# Mutating a nanobody against a TubC docking domain protein

The target is a TubC N-terminal docking domain-containing protein from Bacillaceae.

Target sequence: MISQLLNEMYHLNIQLNIKDEKISLIYEDGVLTNDLKQKIKFNKKYLMKRLVENEIAIKKGFQIYNHGDLYEYRYGLGAFIYIERDLEGKSSAWIANYAKNENKPYKVTMISSNTTFDAAFNKAAGFIDWLNKKNGRRVG

Starting nanobody, numbered sequentially rather than by an antibody scheme: QVQLVESGGGLVQAGGSLRLSCAASGFTFDIFLMAWYRQAPGKEREWVAAINLPGLETKYADSVKGRFTISRDNAKNTVYLQMNSLKPEDTAVYYCYVRGPHGYWGQGTQVTVSA

The predicted pose of the binder on its target:
């Protein structure tokens, strides 16, 4: 699982960067074992894809948890958009609304269920774009 | 500091039931996916059941559908796994998993199902 591999690298202070469609690693001597190096090499394509996806989401205004397992966008008081990868690699997106001081939403609206990440992200991003146009414009 | 403590494992005869609990402390996890995994001797750790925020989607491995039920109590920071109609092949160490900011694992609880 890509999130688990990224988390392992995070805890070892191995910094992973993309430059010119190549992965570069910054790390202290002794932390990058041969086994870990092989995992990174084997998963290079998926790691690069995740880092690009996460960069795009951050630029859109999402907060990211656990290296892209959950994405959160707050659009109002108690109003959130989530994108989540499940444990089988499918993604879902939904809107959650909370009353003041409640930790359970009073309303959940599914935007996308059991799709690719790209499909779920595009639907969530579309809703954000719609909100920004609604809030930033009057009918003219 | 994050801690996950599983309980409720034990020895049970085939056809029996057990209820596993996992109590989390050290953070509020009400927006994070929670899951149970298991690992039998000589096998890789495998996913069993997951429940997401706010308990709207529950998902199960095919091998446990209809027999196991995952639930969560956000007020108690606790996730549960109700295991019914247990089979010898359900014998494993069961691990609680909470995604949180970085993913957290419990130490595991043994479930043994005798024929």
């Amino acid at each position: 699982m890509i999130s688990q591999l990224l988390n392992e690298m995070y805890h070892l202070n191995i910094q992973l960067n993309i430059k010119d469609e190549k992965i570069s690693l910054i790390y202290e001597d002794g932390v990058l074992t041969n086994d870990l190096k092989q995992k990174i090499k084997f998963n290079k394509k998926y790691l690069m894809k995740r880092l690009v996806e996460n960069e795009i989401a951050i630029k859109k205004g999402f907060q990211i948890y656990n290296h892209g397992d959950l994405y959160e966008y707050r659009y109002g008081l108690g109003a959130f958009i989530y994108i989540e990868r499940d444990l089988e690699g499918k993604s879902s997106a939904w809107i959650a609304n909370y009353a003041k001081n409640e930790n359970k939403p009073y309303k959940v609206t599914m935007i996308s269920s059991n799709t690719t990440f790209d499909a779920a992200f595009n639907k969530a991003a579309g809703f954000i774009d719609w909100l920004n146009k609604k809030n930033g414009r009057r009918v003219g | 500091q994050v801690q996950l403590v599983e309980s409720g494992g034990g020895l049970v005869q085939a056809g029996g039931s057990l209820r596993l609990s996992c109590a989390a402390s050290g953070f509020t996890f009400d927006i994070f996916l929670m899951a149970w995994y298991r690992q039998a001797p000589g096998k890789e750790r495998e996913w069993v059941a997951a429940i997401n925020l706010p308990g709207l989607e529950t998902k199960y491995a095919d091998s446990v559908k209809g027999r196991f039920t995952i639930s969560r109590d956000n007020a108690k920071n606790t996730v549960y796994l109700q295991m019914n109609s247990l089979k010898p092949e359900d014998t494993a160490v069961y691990y609680c998993y909470v995604r949180g900011p970085h993913g957290y694992w419990g130490q595991g609880t043994q479930v043994t199902v005798s024929a």

All structures and outcomes here come from computation, and none has been measured in an experiment.

## CDR2 and the target's strands

The first candidate is p.Glu57Lys in the binder's CDR2, where the glutamate only grazes target Ser92, Met110, Ser113 and Asn114. Predicted binding is weaker, so the starting design remains the running best. The variant has no reliable pose, and such faint original contacts do not explain the loss.

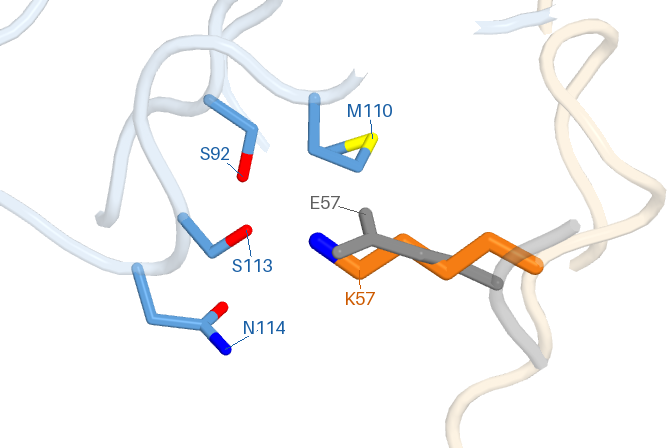
Binder p.Glu57Lys is laid onto the earlier pose, with the old side chain gray, the new one orange and target Ser92, Met110, Ser113 and Asn114 blue. In every panel, a dashed line is a polar contact in that particular model; a bond that most other predictions lack is treated as absent in the text.

In the same loop, p.Leu53Trp replaces a leucine that rests against target Tyr82. This is a poorer predicted binder, and its placement is uncertain. The indole may be too bulky for the space the leucine occupies.

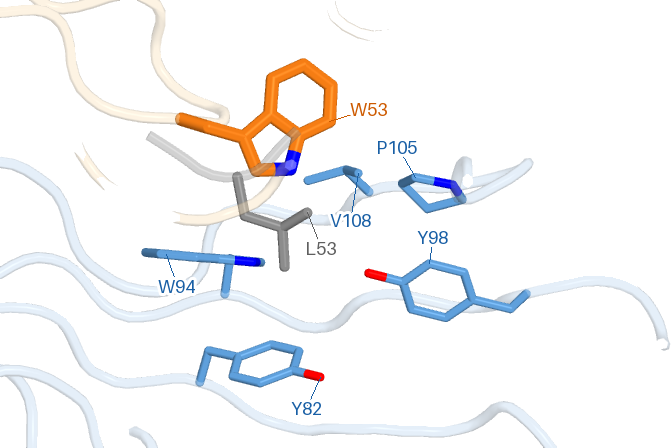
Binder p.Leu53Trp is shown with target Tyr82, Trp94, Tyr98, Pro105 and Val108.

The mutation p.Glu57Tyr returns to the loosely engaged glutamate. The modelled interface improves, and this candidate becomes the running best. Binder Tyr57 forms a hydrogen bond to target Glu84, probably because its ring carries a hydroxyl donor out to the carboxylate, something neither glutamate nor lysine offers.

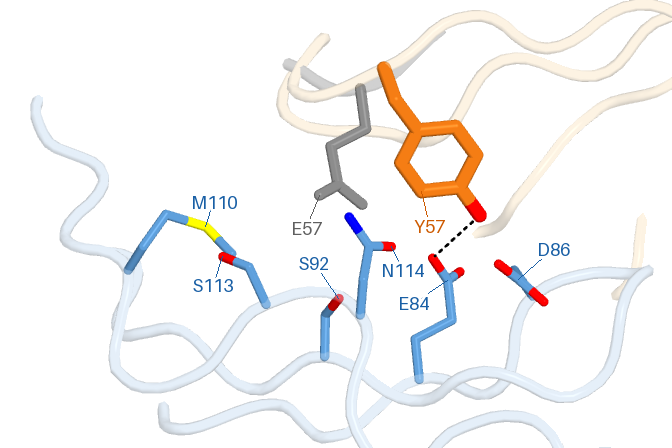
Binder p.Glu57Tyr appears among target Glu84, Asp86, Ser92, Met110 and Asn114.

## Around target Glu84 and Tyr65

Next comes p.Leu33Ile+p.Pro54Ile+p.Tyr57Gly. In the running best, Leu33 of CDR1 lies against target Glu84 and Leu87, Pro54 of CDR2 meets target Trp94, and binder Tyr57 bonds to target Glu84. Predicted binding is much weaker, with no dependable pose. Removing the tyrosine's hydrogen bond could contribute, but the mutations cannot be judged separately.

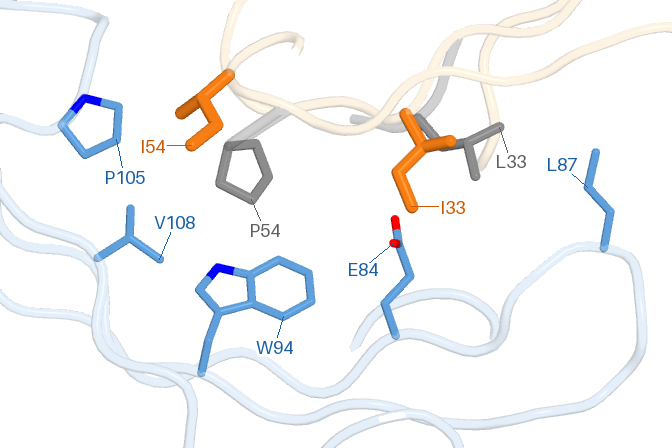
Binder p.Leu33Ile+p.Pro54Ile is overlaid on the earlier pose beside target Glu84, Leu87 and Trp94.

In CDR3, p.Pro101Leu replaces a proline that packs against target Tyr65 and shares a backbone-to-backbone hydrogen bond with target Asn66. The mutation is expected to hurt greatly. No trustworthy complex emerges, which suggests that a larger hydrophobic side chain cannot stand in for the proline's shape.

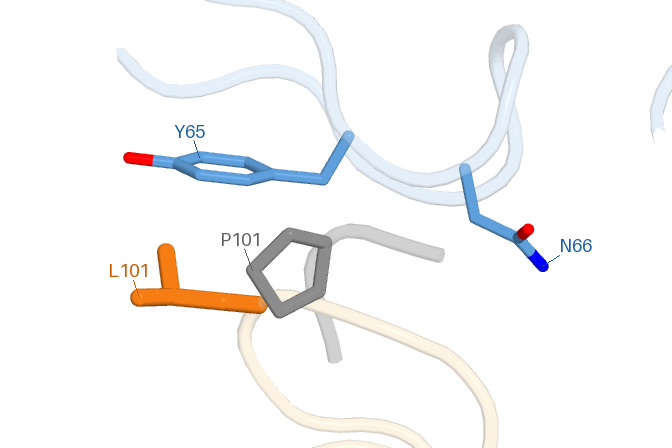
Binder p.Pro101Leu is drawn with target Tyr65 and Asn66.

The candidate p.Asn52Leu+p.Pro54Tyr+p.His102Tyr spans CDR2 and CDR3. The asparagine hydrogen-bonds to target Glu84, the proline touches target Trp94, and the histidine touches target Tyr10. The modelled interface deteriorates sharply, leaving the new contacts unknown. Leucine's side chain cannot donate a hydrogen bond and the tyrosines add bulk, so any of these changes might be responsible.

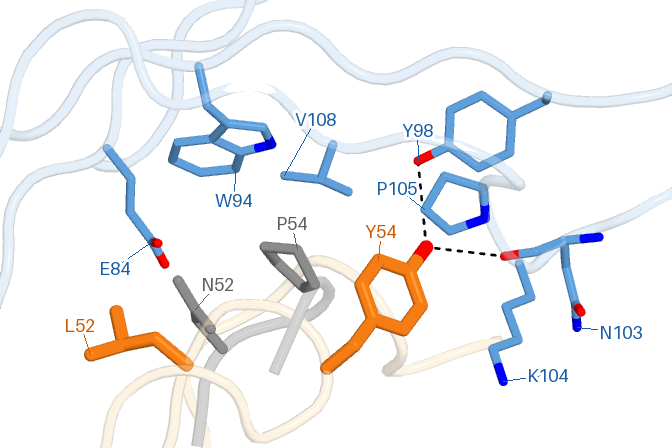
Binder p.Asn52Leu+p.Pro54Tyr is shown near target Glu84, Trp94, Tyr98 and Pro105.

With p.Lys59Pro, the change falls on a CDR2 lysine that forms salt bridges with target Asp86 and Glu88. The result is a far poorer predicted binder that cannot be placed with confidence. Proline removes the positive charge and may also distort the backbone.

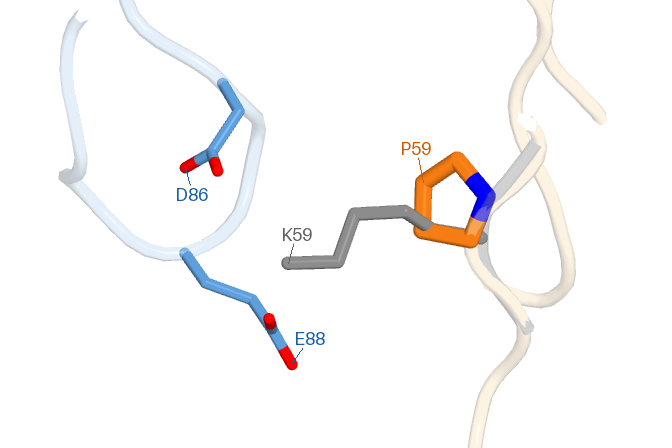
Binder p.Lys59Pro is superimposed on the earlier pose with target Asp86 and Glu88.

The mutation p.Pro101Gly revisits the proline beside target Tyr65 and Asn66. Predicted binding is far weaker, and the pose is unresolved. Glycine and leucine both give up the ring's restraint on the loop, perhaps without adding an interaction that compensates.

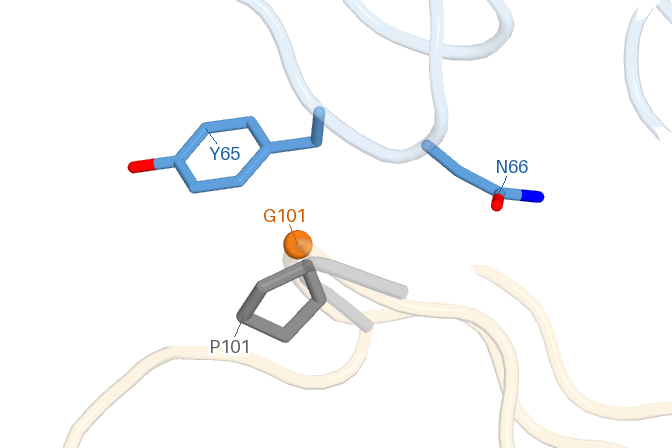
Binder p.Pro101Gly is laid onto the earlier pose next to target Tyr65 and Asn66.

## CDR1 and its hydrophobic neighbours

In p.Ile31Thr+p.Ala50Leu+p.Tyr57Thr, the original CDR1 isoleucine sits against target Tyr65, Leu70 and Tyr82. In CDR2, the alanine touches target Leu87 and the tyrosine bonds to target Glu84. Together the mutations are expected to hurt severely, and they yield no credible pose. Lost hydrophobic packing, crowding and the missing tyrosine are all plausible causes.

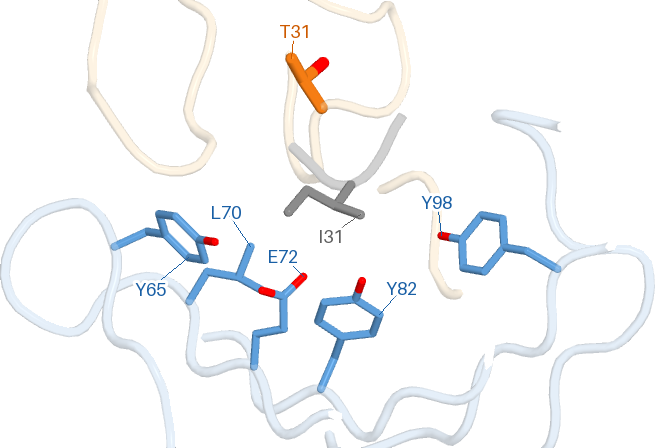
Binder p.Ile31Thr is overlaid on the earlier pose among target Tyr65, Leu70, Glu72, Tyr82 and Tyr98.

On its own, p.Ile31Val trims one carbon from the isoleucine on that same hydrophobic patch. The modelled interface deteriorates greatly. The valine's contacts cannot be assigned, but this pose may depend on the isoleucine's full reach.

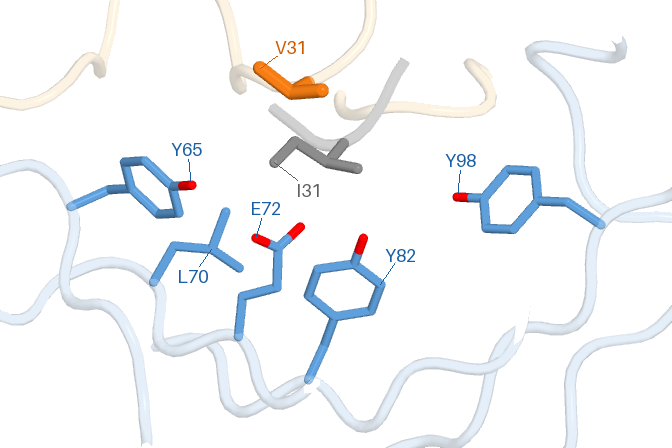
Binder p.Ile31Val appears with target Tyr65, Leu70, Glu72, Tyr82 and Tyr98.

## The target's acidic side chains

The candidate p.Lys59Ala shortens the lysine paired with target Asp86 and Glu88. Predicted binding is much weaker, and no convincing arrangement is found. Alanine is easier on a backbone than proline, so their shared outcome points to the loss of the lysine and its salt bridges.

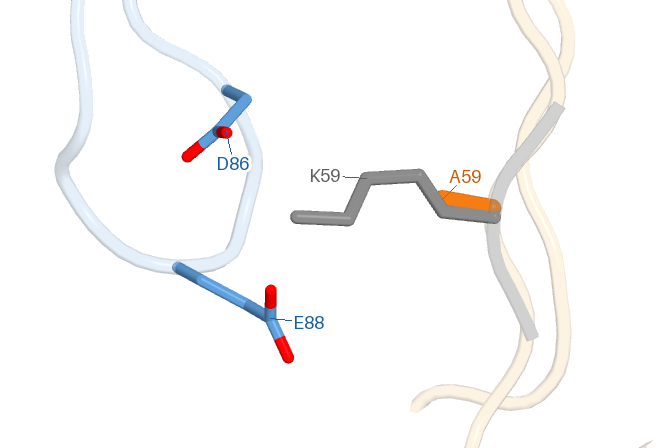
Binder p.Lys59Ala is placed on the earlier pose beside target Asp86 and Glu88.

In CDR3, p.Arg99Gln replaces an arginine that lies against target Asp69, forms salt bridges with it and target Glu84, and hydrogen-bonds to the backbone of target Arg85. This is a much poorer predicted binder, without a reliable pose. Shorter and uncharged, glutamine probably cannot link these acids.

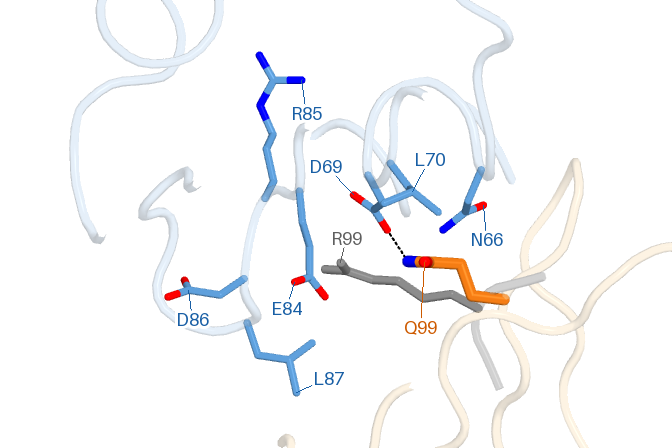
Binder p.Arg99Gln is shown with target Asp69, Glu84, Arg85 and their neighbours.

The candidate p.Asn52Arg+p.Pro54Val+p.Pro101Arg changes the asparagine bonded to target Glu84, the proline on target Trp94 and the proline at target Tyr65 and Asn66. Predicted binding is stronger, and all three mutations join p.Glu57Tyr in the running best.

Binder Arg52 forms a salt bridge with target Glu84, hydrogen-bonds to target Ser92 and leans on target Trp94. Binder Val54 fits against target Trp94, Val108 and Met110, while binder Arg101 keeps the packing on target Tyr65 and adds a salt bridge to target Glu72.

The pose also shifts. Binder Ile31 leaves target Tyr65 and Leu70 for Trp94, binder Leu33 and Tyr57 pick up target Asp86, and binder Asp30 loses target Asn103. Better charge pairing and broader hydrophobic packing plausibly outweigh the losses, although no single mutation can take the credit.

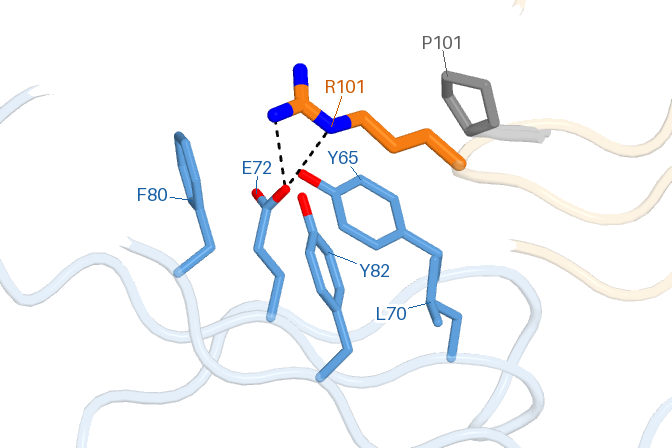
Binder p.Pro101Arg is shown near target Tyr65, Leu70 and Glu72, with the old binder laid onto the new pose.

## Beside target Met110 and Glu72

The mutation p.Gly55Asp adds a side chain where a CDR2 glycine just brushes target Met110. The modelled interface improves greatly, making this the running best. Binder Asp55 now packs against the methionine. Elsewhere, binder Asp30 gains contact with target Tyr98 and Asn103, and binder Arg52 trades its salt bridge with target Glu84 for a hydrogen bond to target Asn114. Binder Ile31 and Leu33 lose target Trp94 and Asp86, respectively.

An aspartate against a methionine hardly explains so large a gain. Replacing a flexible glycine may instead settle the loop and adjust how the binder sits.

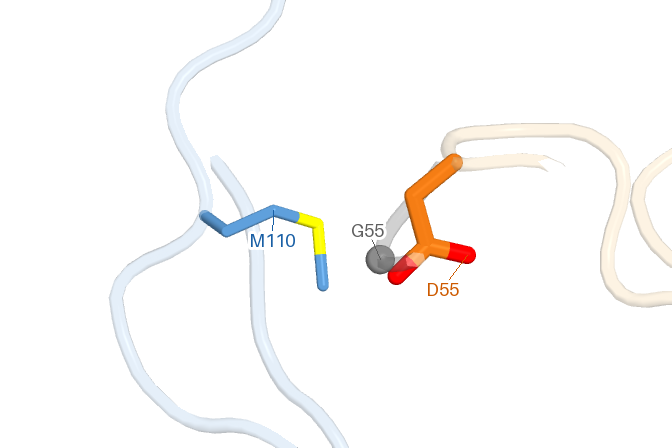
Binder p.Gly55Asp is drawn beside target Met110.

Back in CDR3, p.Arg101His replaces an arginine that now packs against and hydrogen-bonds to target Tyr65 while forming a salt bridge with target Glu72. Predicted binding is far weaker, so the arginine stays. Histidine still touches both residues, but offers target Glu72 a hydrogen bond in place of the salt bridge and no longer bonds to the tyrosine. Binder Lys59 also loses its salt bridge to target Asp86, though binder Arg52 gains packing on target Trp94. In this pose, arginine's length and charge appear to matter.

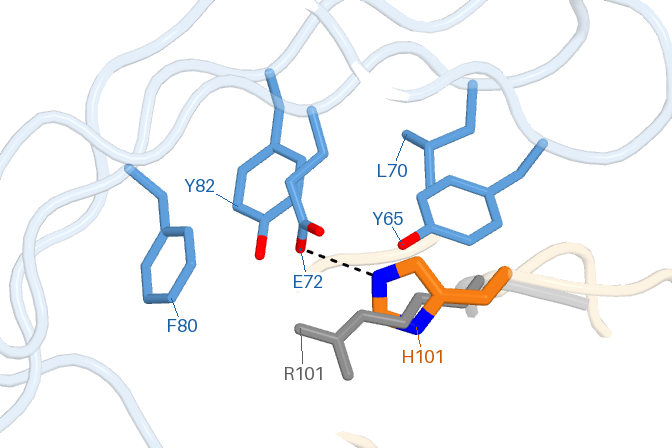
Binder p.Arg101His appears with target Tyr65, Leu70, Glu72, Phe80 and Tyr82.

## The whole interface

The best design overall carries p.Asn52Arg+p.Pro54Val+p.Gly55Asp+p.Glu57Tyr+p.Pro101Arg. It is a far better predicted binder than the start, and its interface is modelled with confidence.

Final sequence: QVQLVESGGGLVQAGGSLRLSCAASGFTFDIFLMAWYRQAPGKEREWVAAIRLVDLYTKYADSVKGRFTISRDNAKNTVYLQMNSLKPEDTAVYYCYVRGRHGYWGQGTQVTVSA

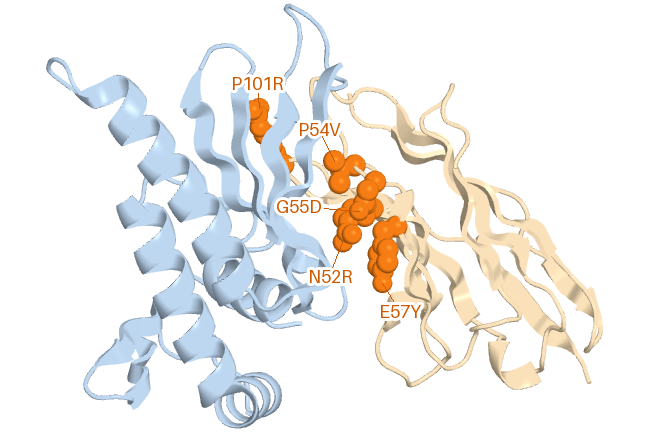
The final complex shows the target in pale blue and the binder in pale orange, with side chains that differ from the start as orange spheres.

The predictions favor long, positive side chains placed against the target's acids: binder Lys59 at target Asp86 and Glu88, binder Arg99 at target Asp69 and Glu84, and binder Arg101 at target Glu72. Placement matters, since lysine at binder position 57 is expected to hurt. Tyrosine is preferred there, and ends up resting on target Asn114.

Elsewhere in CDR2, they favor Asp55 against target Met110. Binder Arg52 supplies hydrogen bonds to target Ser92 and Asn114, and binder Val54 offers a compact hydrophobic group to target Trp94, Val108 and Met110, though both are supported only as a set with binder Arg101. Among untested positions, binder Phe29 and Phe32 cover the target's aromatic patch, while framework Tyr37 and Trp47 lie against target Leu87.

The predictions argue against removing the charge at binder positions 59 or 99, putting tryptophan at 53, or using leucine, glycine or histidine at 101. They also favor keeping the full isoleucine at binder position 31, at least in the earlier pose where it is tested.